The starting design is an antibody Fv set against a Lachnospiraceae protein that contains a transcriptional coactivator p15 (PC4) C-terminal domain.

Target sequence: MTANNYEIKENILTLPKENDSDIYHKELNLISWYGKPVKFDIRGWSDDHTRMTKGISLTEDEFIHIARVGLEKLGGKA

Starting design: VH: DVQLQESGPSLVKPSQTLSLTCSVTGDSVTAGFWSWIRKFPGNRLEYMGYVSLGGRTAYNPSLKSRISITRDTSKNQYYLDLNSVTTEDTATYYCANRSLEYWGQGTLVTVSA VL: DIVLTQSPATLSVTPGNSVSLSCRASQSAYAQHHWYQQKSHESPRLLIKAVSIRASGIPSRFSGSGSGTDFTLSINSVETEDFGMYFCQQDYGPGITFGGGTKLEIK

In silico complex, binder last:
């Protein structure tokens, strides 16, 4: 029940499946879990959003820090 | 359901600041990204910028020196200020969330002497 | 910025026939490509997000396809309520941009 108590507020990024036969594709969303404040969330979702993988939720500040460091380590290109 | 409503003047004189308000109901202004978009005569849409859930802003570079997007979380509103307008800023202005799934009804702003 | 070029500018169709609308990006937008409908005196309405995912409440006669730089909106068996403007939009690049639109009108 806990995994189903959520609301996707906005979809920010949808990544394509690595293989067409995959059940899940990765998304970056803004999600509220159990009515709690909205966070950035990275996880896999089925096409109809009825199934999800494990993932991680990040505050805006956490997301920005990860993104900045990650991009810098890979040559600073967007 | 999320609802957005634009309000503000319909007529602004050149060189003045165009100021608009978007009232958000059905969600918190801190629960998403909130945008301004405008549609010029001739059906050209232009994305103007947004304010993030944490209060960060990003602006269209063509407007960067003239635009400001702010919010008031206690009123659940966010705002557009566009400085130094000309007649070329005449457009219908929309508020929307960043994913552009929820839009206000739009407000026509005419810039005329 | 990623420039989106829509074609044709105007498309005349008899209700019941099918149409395809094209949107070409100046550089890859990956899957961050979306379609909107706007009827006269209405706000834009999201039709298709992330290339091919229909938004909530959108009839199955609308579908999206494409990848990278070439994107297509297909309308199977056009209905009279479908006439209006159609815009593509991308949010992969640092600037969010729209296409110039395609007007779908009755033949």
């Amino acid at each position: 029940m806990t995994a189903n108590n959520y609301e996707i507020k906005e979809n920010i990024l949808t990544l394509p499946k690595e293989n067409d036969s995959d059940i899940y594709h990765k998304e970056l969303n803004l999600i509220s879990w159990y009515g709690k404040p909205v966070k950035f969330d990275i996880r896999g979702w089925s096409d109809d959003h009825t199934r999800m993988t494990k993932g991680i939720s990040l505050t805006e500040d956490e997301f920005i820090h990860i993104a900045r460091v990650g991009l810098e380590k890979l040559g600073g290109k967007a | 359901d999320v609802q957005l409503q634009e309000s503000g003047p319909s007529l602004v004189k050149p060189s003045q600041t165009l100021s608009l308000t978007c009232s958000v109901t059905g969600d918190s202004v801190t629960a998403g990204f909130w945008s301004w978009i405008r549609k010029f005569p001739g059906n050209r849409l232009e994305y103007m910028g947004y304010v993030s859930l944490g209060g960060r802003t990003a602006y269209n570079p063509s407007l960067k020196s003239r635009i400001s997007i702010t919010r008031d979380t206690s009123k659940n509103q966010y705002y557009l200020d566009l400085n130094s307008v000309t007649t070329e800023d005449t457009a219908t202005y929309y508020c929307a969330n960043r994913s552009l799934e929820y839009w206000g009804q739009g407000t026509l702003v005419t810039v005329s002497a | 910025d990623i420039v989106l070029t829509q074609s044709p500018a105007t498309l005349s169709v008899t209700p019941g026939n099918s149409v395809s609308l094209s949107c070409r990006a100046s550089q890859s937008a990956y899957a961050q490509h979306h379609w909107y409908q706007q009827k006269s005196h209405e706000s834009p309405r999201l039709l298709i997000k992330a290339v091919s995912i229909r938004a909530s409440g959108i009839p199955s006669r609308f579908s999206g396809s494409g990848s990278g730089t070439d994107f297509t909106l297909s309308i199977n068996s056009v209905e009279t309520e479908d006439f209006g403007m159609y815009f593509c939009q991308q949010d992969y690049g640092p600037g969010i941009t729209f296409g110039g639109g395609t007007k779908l009108e009755i033949k």

Numbering runs sequentially along each chain. All structures and outcomes here are computed predictions, with no experimental check.

The heavy chain spans the target's strands and a helix. On the strands, its Asp27 forms a salt bridge with target Lys9, while its Phe33, Asn97 and Ser99 gather around target Glu10. Heavy-chain Phe33 also packs against the target's Leu30 and Phe40. At the helix, heavy-chain Ser52, Leu53, Gly54 and Arg56 of CDR-H2 surround target Glu60, with the arginine also reaching target Asp61 and Ile64. The light chain meets the target from Ile12 to Thr14. Each round tests a substitution in the incumbent, the best design so far.

The first round makes light-chain Q32S in CDR-L1, and the predicted effect is neutral. Glutamine hydrogen-bonds to the target backbone at Ile12 and Thr14 and packs against target Leu13, whereas serine only grazes Leu13. Since the loss costs nothing evident, those hydrogen bonds probably contribute little. The starting design remains the incumbent.

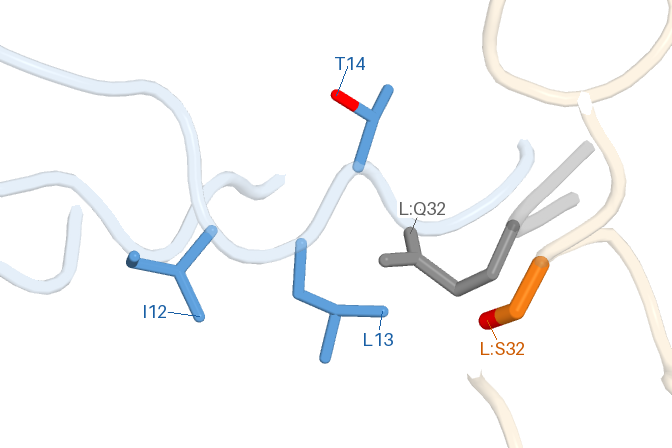
Light-chain Q32S beside target Ile12, Leu13 and Thr14, with the old side chain in gray, the new one in orange and target residues in blue. Throughout, dashed lines are the polar contacts of just the one model drawn; the text follows the consensus of the predictions, so the two can differ.

Heavy-chain L53H, in CDR-H2, also has a neutral predicted effect. Histidine keeps leucine's contacts with target Leu30 and Glu60 and extends to Val38 and Phe40, while heavy-chain Asn97 and Ser99 gain hydrogen bonds to target Glu10. A wider set of contacts need not make a better design, and leucine stays.

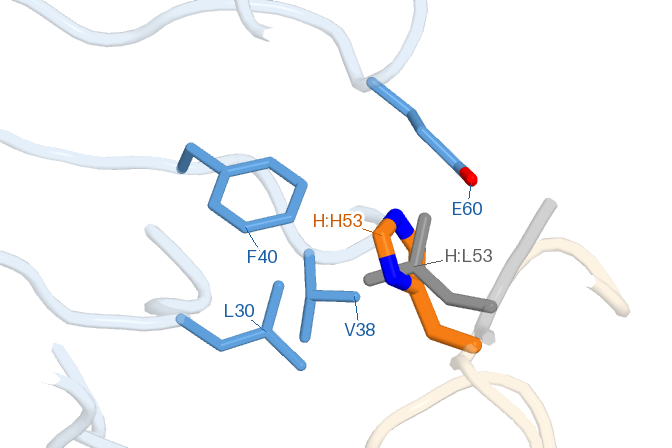
Heavy-chain L53H with target Leu30, Val38, Phe40 and Glu60.

Next door, heavy-chain G54H has a negative predicted effect. Glycine's backbone hydrogen bond to target Glu60 gives way to a side-chain bond and packing from histidine. The pose shifts: the light chain trades some contacts for others, heavy-chain Ser52 loses its bond to Glu60, and heavy-chain Arg56 loses its salt bridge to target Asp61. Disturbing this network may be the cost, and glycine is kept.

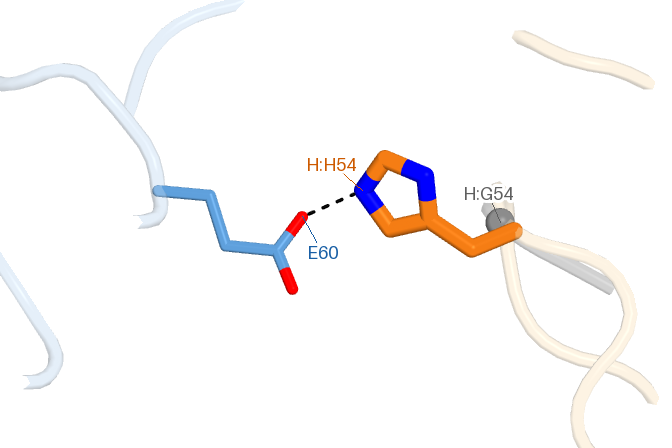
Heavy-chain G54H near target Glu60, with the old binder laid onto the new pose.

For heavy-chain S99R, in CDR-H3, the predicted effect is negative. Arginine might seem a natural partner for target Glu10, but it only packs against it, forming no salt bridge and losing serine's backbone hydrogen bond. Opposite charges are of limited use without suitable geometry. The incumbent stands.

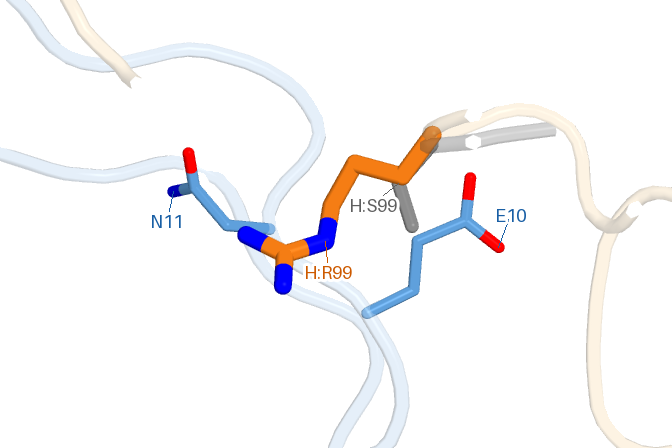
Heavy-chain S99R with target Glu10 and Asn11.

Heavy-chain F33L follows in CDR-H1, and its predicted effect is positive. Leucine retains the backbone hydrogen bond to target Glu10 and the packing on target Leu30, but gives up the contact with Phe40. Meanwhile, heavy-chain Leu53 gains a backbone hydrogen bond to target Glu60. A smaller hydrophobic side chain may let the neighbouring loop settle more comfortably. This variant becomes the incumbent.

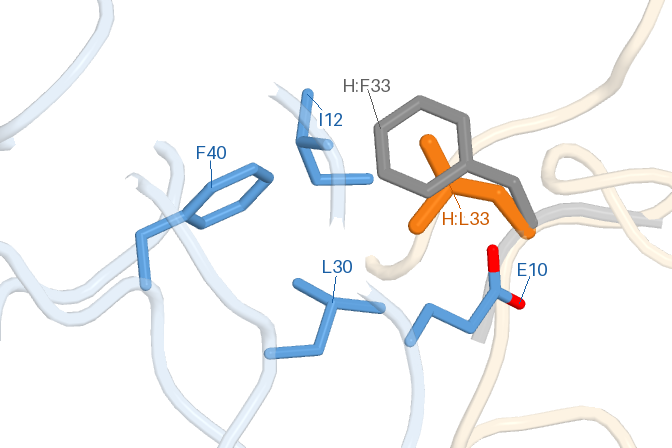
Heavy-chain F33L with target Glu10, Ile12, Leu30 and Phe40.

The next round tries heavy-chain L33Y, with a negative predicted effect. Tyrosine packs on target Leu30 and Phe40 and hydrogen-bonds to Glu60. However, the backbone bond from this position to target Glu10 disappears, as does the one from heavy-chain Leu53 to Glu60. The ring's new contacts apparently fail to repay these losses, so leucine stays.

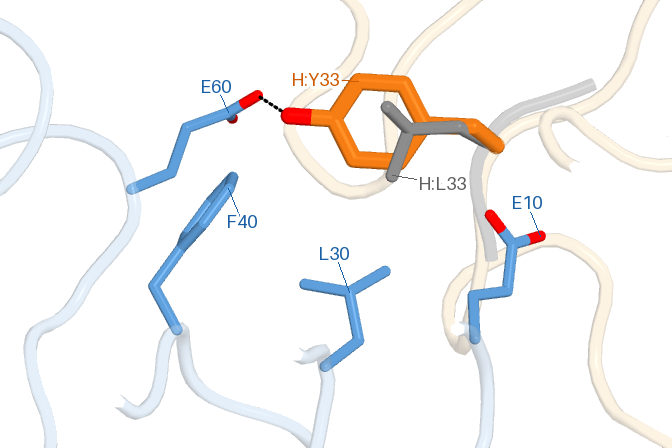
Heavy-chain L33Y with target Glu10, Leu30, Phe40 and Glu60.

With heavy-chain G54S, the predicted effect is neutral. Serine preserves the backbone hydrogen bond to target Glu60 and adds another through its hydroxyl. Glu60 already has several partners, which may leave little to gain from one more. The substitution is not carried forward.

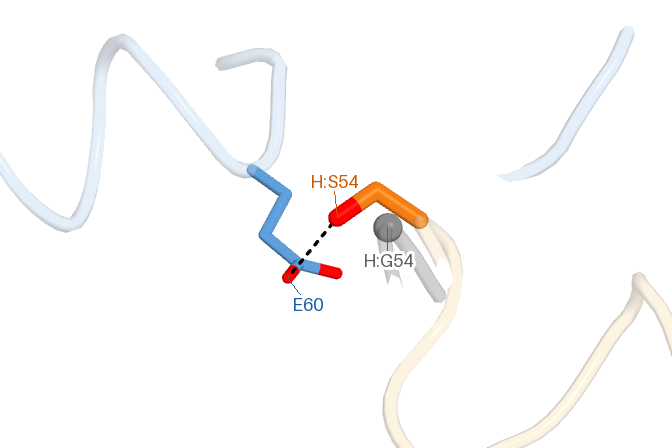
Heavy-chain G54S beside target Glu60.

Heavy-chain S52K has a strongly negative predicted effect. Serine hydrogen-bonds to target Glu60, but the lysine variant cannot be placed on the target with confidence, so its contacts are unknown. One possibility is that a long side chain does not fit where the short hydroxyl sits, despite its complementary charge. Serine is retained.

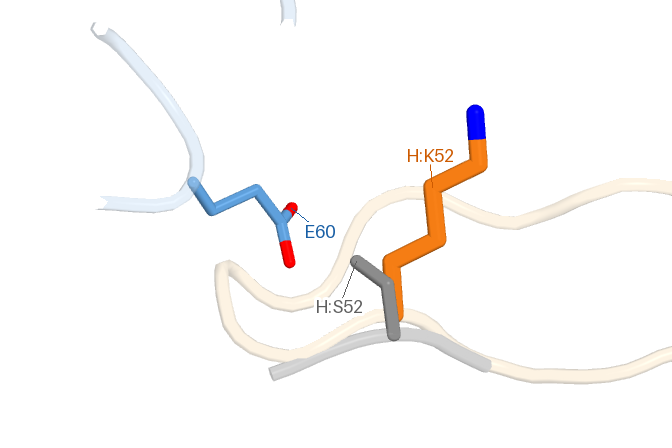
Heavy-chain S52K near target Glu60, with the variant laid onto the earlier design's pose.

Shortening a side chain with heavy-chain L53V has a neutral predicted effect. In the current incumbent, this leucine packs on target Leu30, Val38 and Phe40, and its backbone bonds to Glu60. Valine keeps everything except the Phe40 contact, which therefore looks dispensable. The incumbent is unchanged.

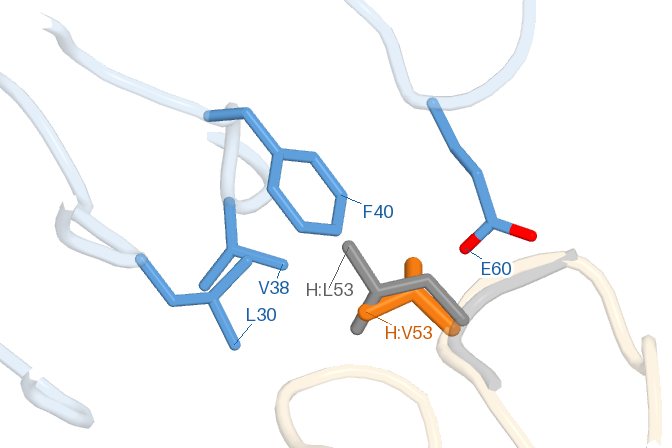
Heavy-chain L53V with target Leu30, Val38, Phe40 and Glu60.

The predicted effect of heavy-chain G54M is likewise neutral, and glycine stays. Methionine packs against target Glu60 while keeping the backbone hydrogen bond to it. The position evidently has room for a long, flexible side chain, so size alone is unlikely to explain the histidine result.

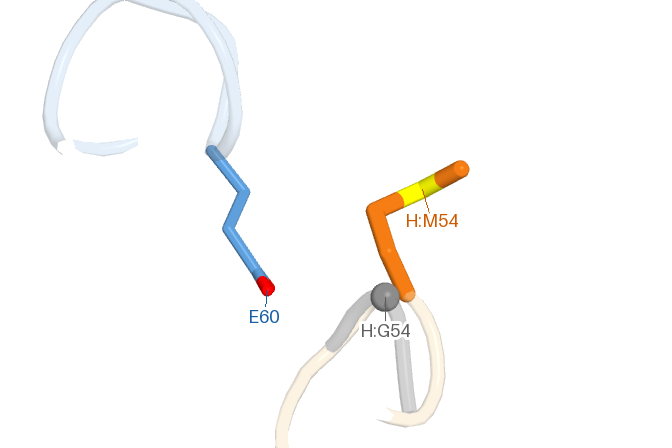
Heavy-chain G54M beside target Glu60.

Back in CDR-H1, heavy-chain G32M has a positive predicted effect. Glycine makes only glancing contact with target Glu10 and Leu30, whereas methionine packs against Lys9 and Glu10. Although charged at their tips, both have hydrocarbon stems that can support a nonpolar neighbour. Heavy-chain Asn97 and Ser99 also gain hydrogen bonds to Glu10, and light-chain Ala31 meets target Pro16. Similar gains have accompanied neutral substitutions, so the methionine's own packing is the likelier cause. The new incumbent carries F33L+G32M in its heavy chain.

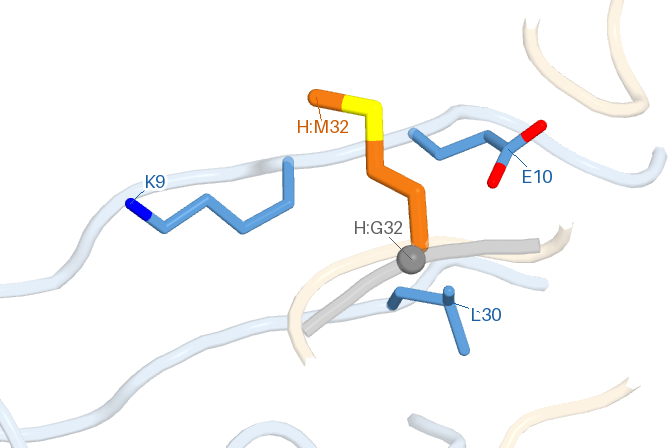
Heavy-chain G32M with target Lys9, Glu10 and Leu30.

Heavy-chain G54K comes next, and the predicted effect is neutral. Lysine keeps the backbone bond to target Glu60, packs against that residue and forms a salt bridge with target Asp61. Elsewhere, heavy-chain Leu33 loses its contact with target Leu30. The changes may cancel, or the salt bridge may be worth little in competition with water. Glycine remains.

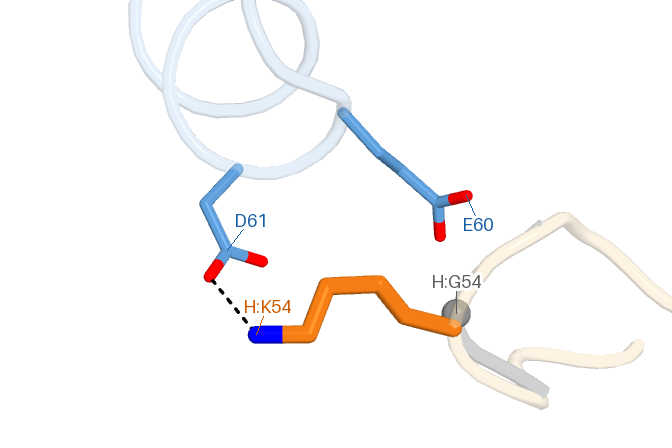
Heavy-chain G54K with target Glu60 and Asp61.

When heavy-chain L33F restores the original residue, the predicted effect is negative. Phenylalanine keeps leucine's contacts with target Glu10 and Leu30 and regains Phe40, while light-chain Ala31 loses touch with target Pro16. These contacts do not clearly explain the decline. Still, leucine now comes out ahead both with and without heavy-chain Met32, and it is kept.

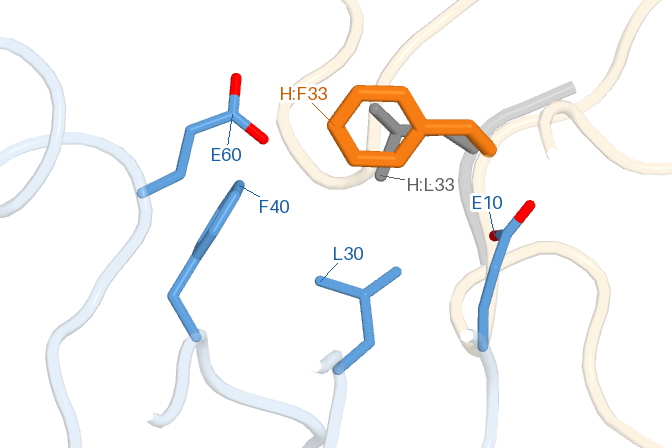
Heavy-chain L33F with target Glu10, Leu30, Phe40 and Glu60.

Heavy-chain L53P proves neutral in its predicted effect. Proline has no backbone NH and loses the hydrogen bond to target Glu60, along with the Phe40 contact, but it still packs on target Leu30 and Val38. Heavy-chain Leu33 picks up target Ile12, and light-chain Ala31 leaves target Pro16. The hydrophobic packing seems to matter more here than the backbone bond. The incumbent holds.

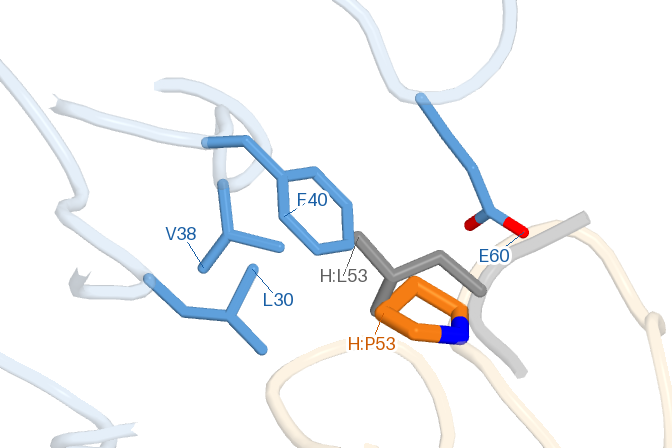
Heavy-chain L53P with target Leu30, Val38, Phe40 and Glu60.

In CDR-H3, heavy-chain N97R has a strongly negative predicted effect. Asparagine packs on target Glu10 and hydrogen-bonds to it. Arginine instead bonds to the backbone of target Lys9, bringing positive charges close together. Heavy-chain Asp27 loses its salt bridge to Lys9, and heavy-chain Leu33 loses its backbone bond to Glu10. Repulsion and the broken network probably outweigh some new packing elsewhere, and asparagine stays.

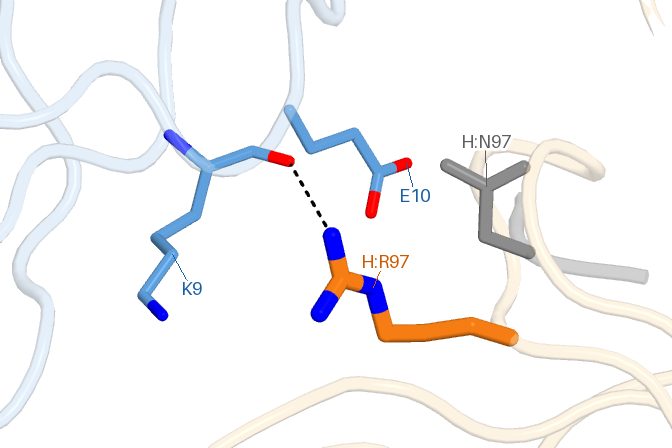
Heavy-chain N97R with target Lys9 and Glu10.

Heavy-chain S99D is tested next, and its predicted effect is negative. By now, serine bonds to target Glu10 through both backbone and side chain. Aspartate merely packs against Glu10 and bonds to the backbone of target Asn11 instead. Since arginine also fares worse, the common problem is probably lost hydrogen bonding to Glu10 rather than the sign of the charge. Serine is kept.

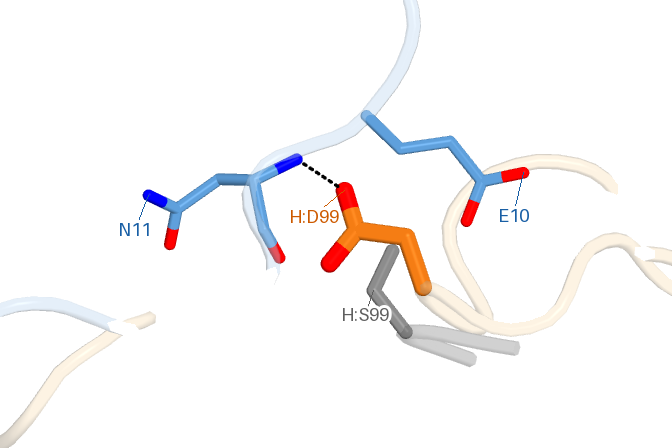
Heavy-chain S99D with target Glu10 and Asn11.

For heavy-chain L53K, the predicted effect is again negative. Lysine touches only target Val38, giving up Leu30, Phe40 and the backbone bond to Glu60. Histidine, valine and proline all keep the Leu30 contact and are tolerated, which suggests that this hydrophobic patch needs covering and suits a charged side chain poorly. Leucine stays.

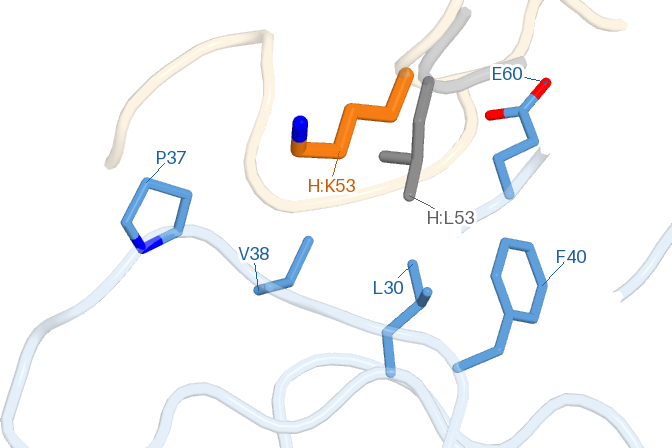
Heavy-chain L53K with target Leu30, Pro37, Val38, Phe40 and Glu60.

Light-chain Q32V has a positive predicted effect. In the incumbent, glutamine no longer bonds to the target backbone and simply packs on target Leu13. Valine makes the same contact, so the contacts alone do not explain the gain. A compact, nonpolar side chain may suit the leucine better than either a polar amide or a serine that scarcely reaches it. The substitution is carried forward.

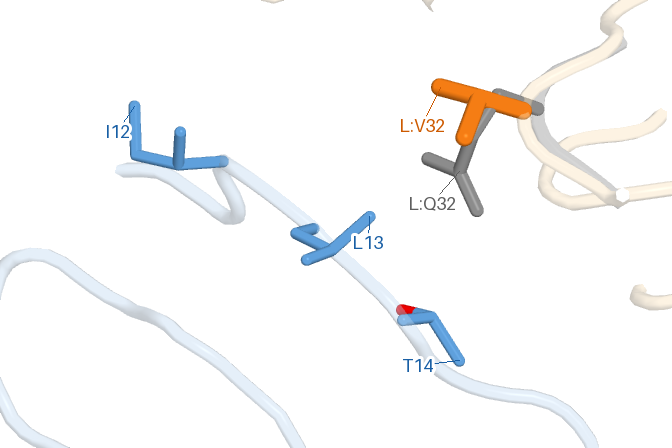
Light-chain Q32V with target Ile12, Leu13 and Thr14.

The best design overall combines heavy-chain G32M+F33L with light-chain Q32V. Its predicted improvement over the start is large, and its interface is modelled with confidence.

Final design: VH: DVQLQESGPSLVKPSQTLSLTCSVTGDSVTAMLWSWIRKFPGNRLEYMGYVSLGGRTAYNPSLKSRISITRDTSKNQYYLDLNSVTTEDTATYYCANRSLEYWGQGTLVTVSA VL: DIVLTQSPATLSVTPGNSVSLSCRASQSAYAVHHWYQQKSHESPRLLIKAVSIRASGIPSRFSGSGSGTDFTLSINSVETEDFGMYFCQQDYGPGITFGGGTKLEIK

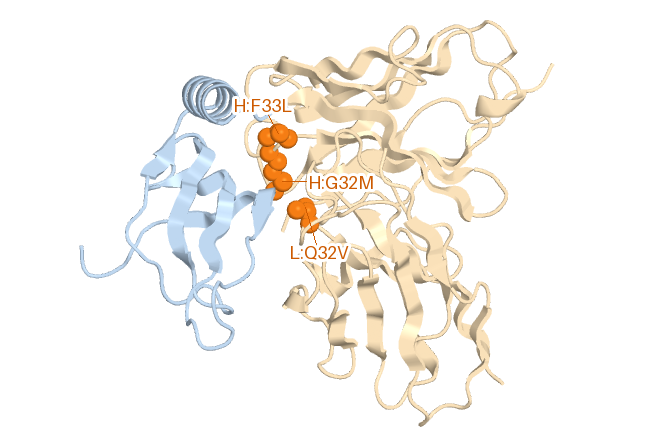
The whole final complex, with the target in pale blue, the binder in pale orange and the side chains that differ from the start as orange spheres.

Against this target, the predictions favor preserving the polar networks around Glu10 and Glu60 and fitting nonpolar side chains beside them. Target Glu10 is best served by the small, uncharged heavy-chain Asn97 and Ser99, together with backbone bonds from heavy-chain Leu33 and Arg98. Heavy-chain Asp27 pairs with target Lys9, and heavy-chain Met32 lies against both Lys9 and Glu10. At the helix, the favored arrangement keeps heavy-chain Ser52 on target Glu60 and heavy-chain Arg56 across Glu60 and Asp61, though the arginine is never varied. Heavy-chain position 54 accepts glycine, serine, methionine or lysine, all of which keep its backbone bond to Glu60.

On the hydrophobic surfaces, the predictions favor leucine at heavy-chain position 33, an uncharged residue covering target Leu30 and Val38 at heavy-chain position 53, and valine at light-chain position 32 against target Leu13. They disfavor phenylalanine or tyrosine at heavy-chain position 33 and histidine at 54. They also weigh against the charges tried at heavy-chain positions 53 and 99, and most strongly against lysine at 52 and arginine at 97, even with a target glutamate close by.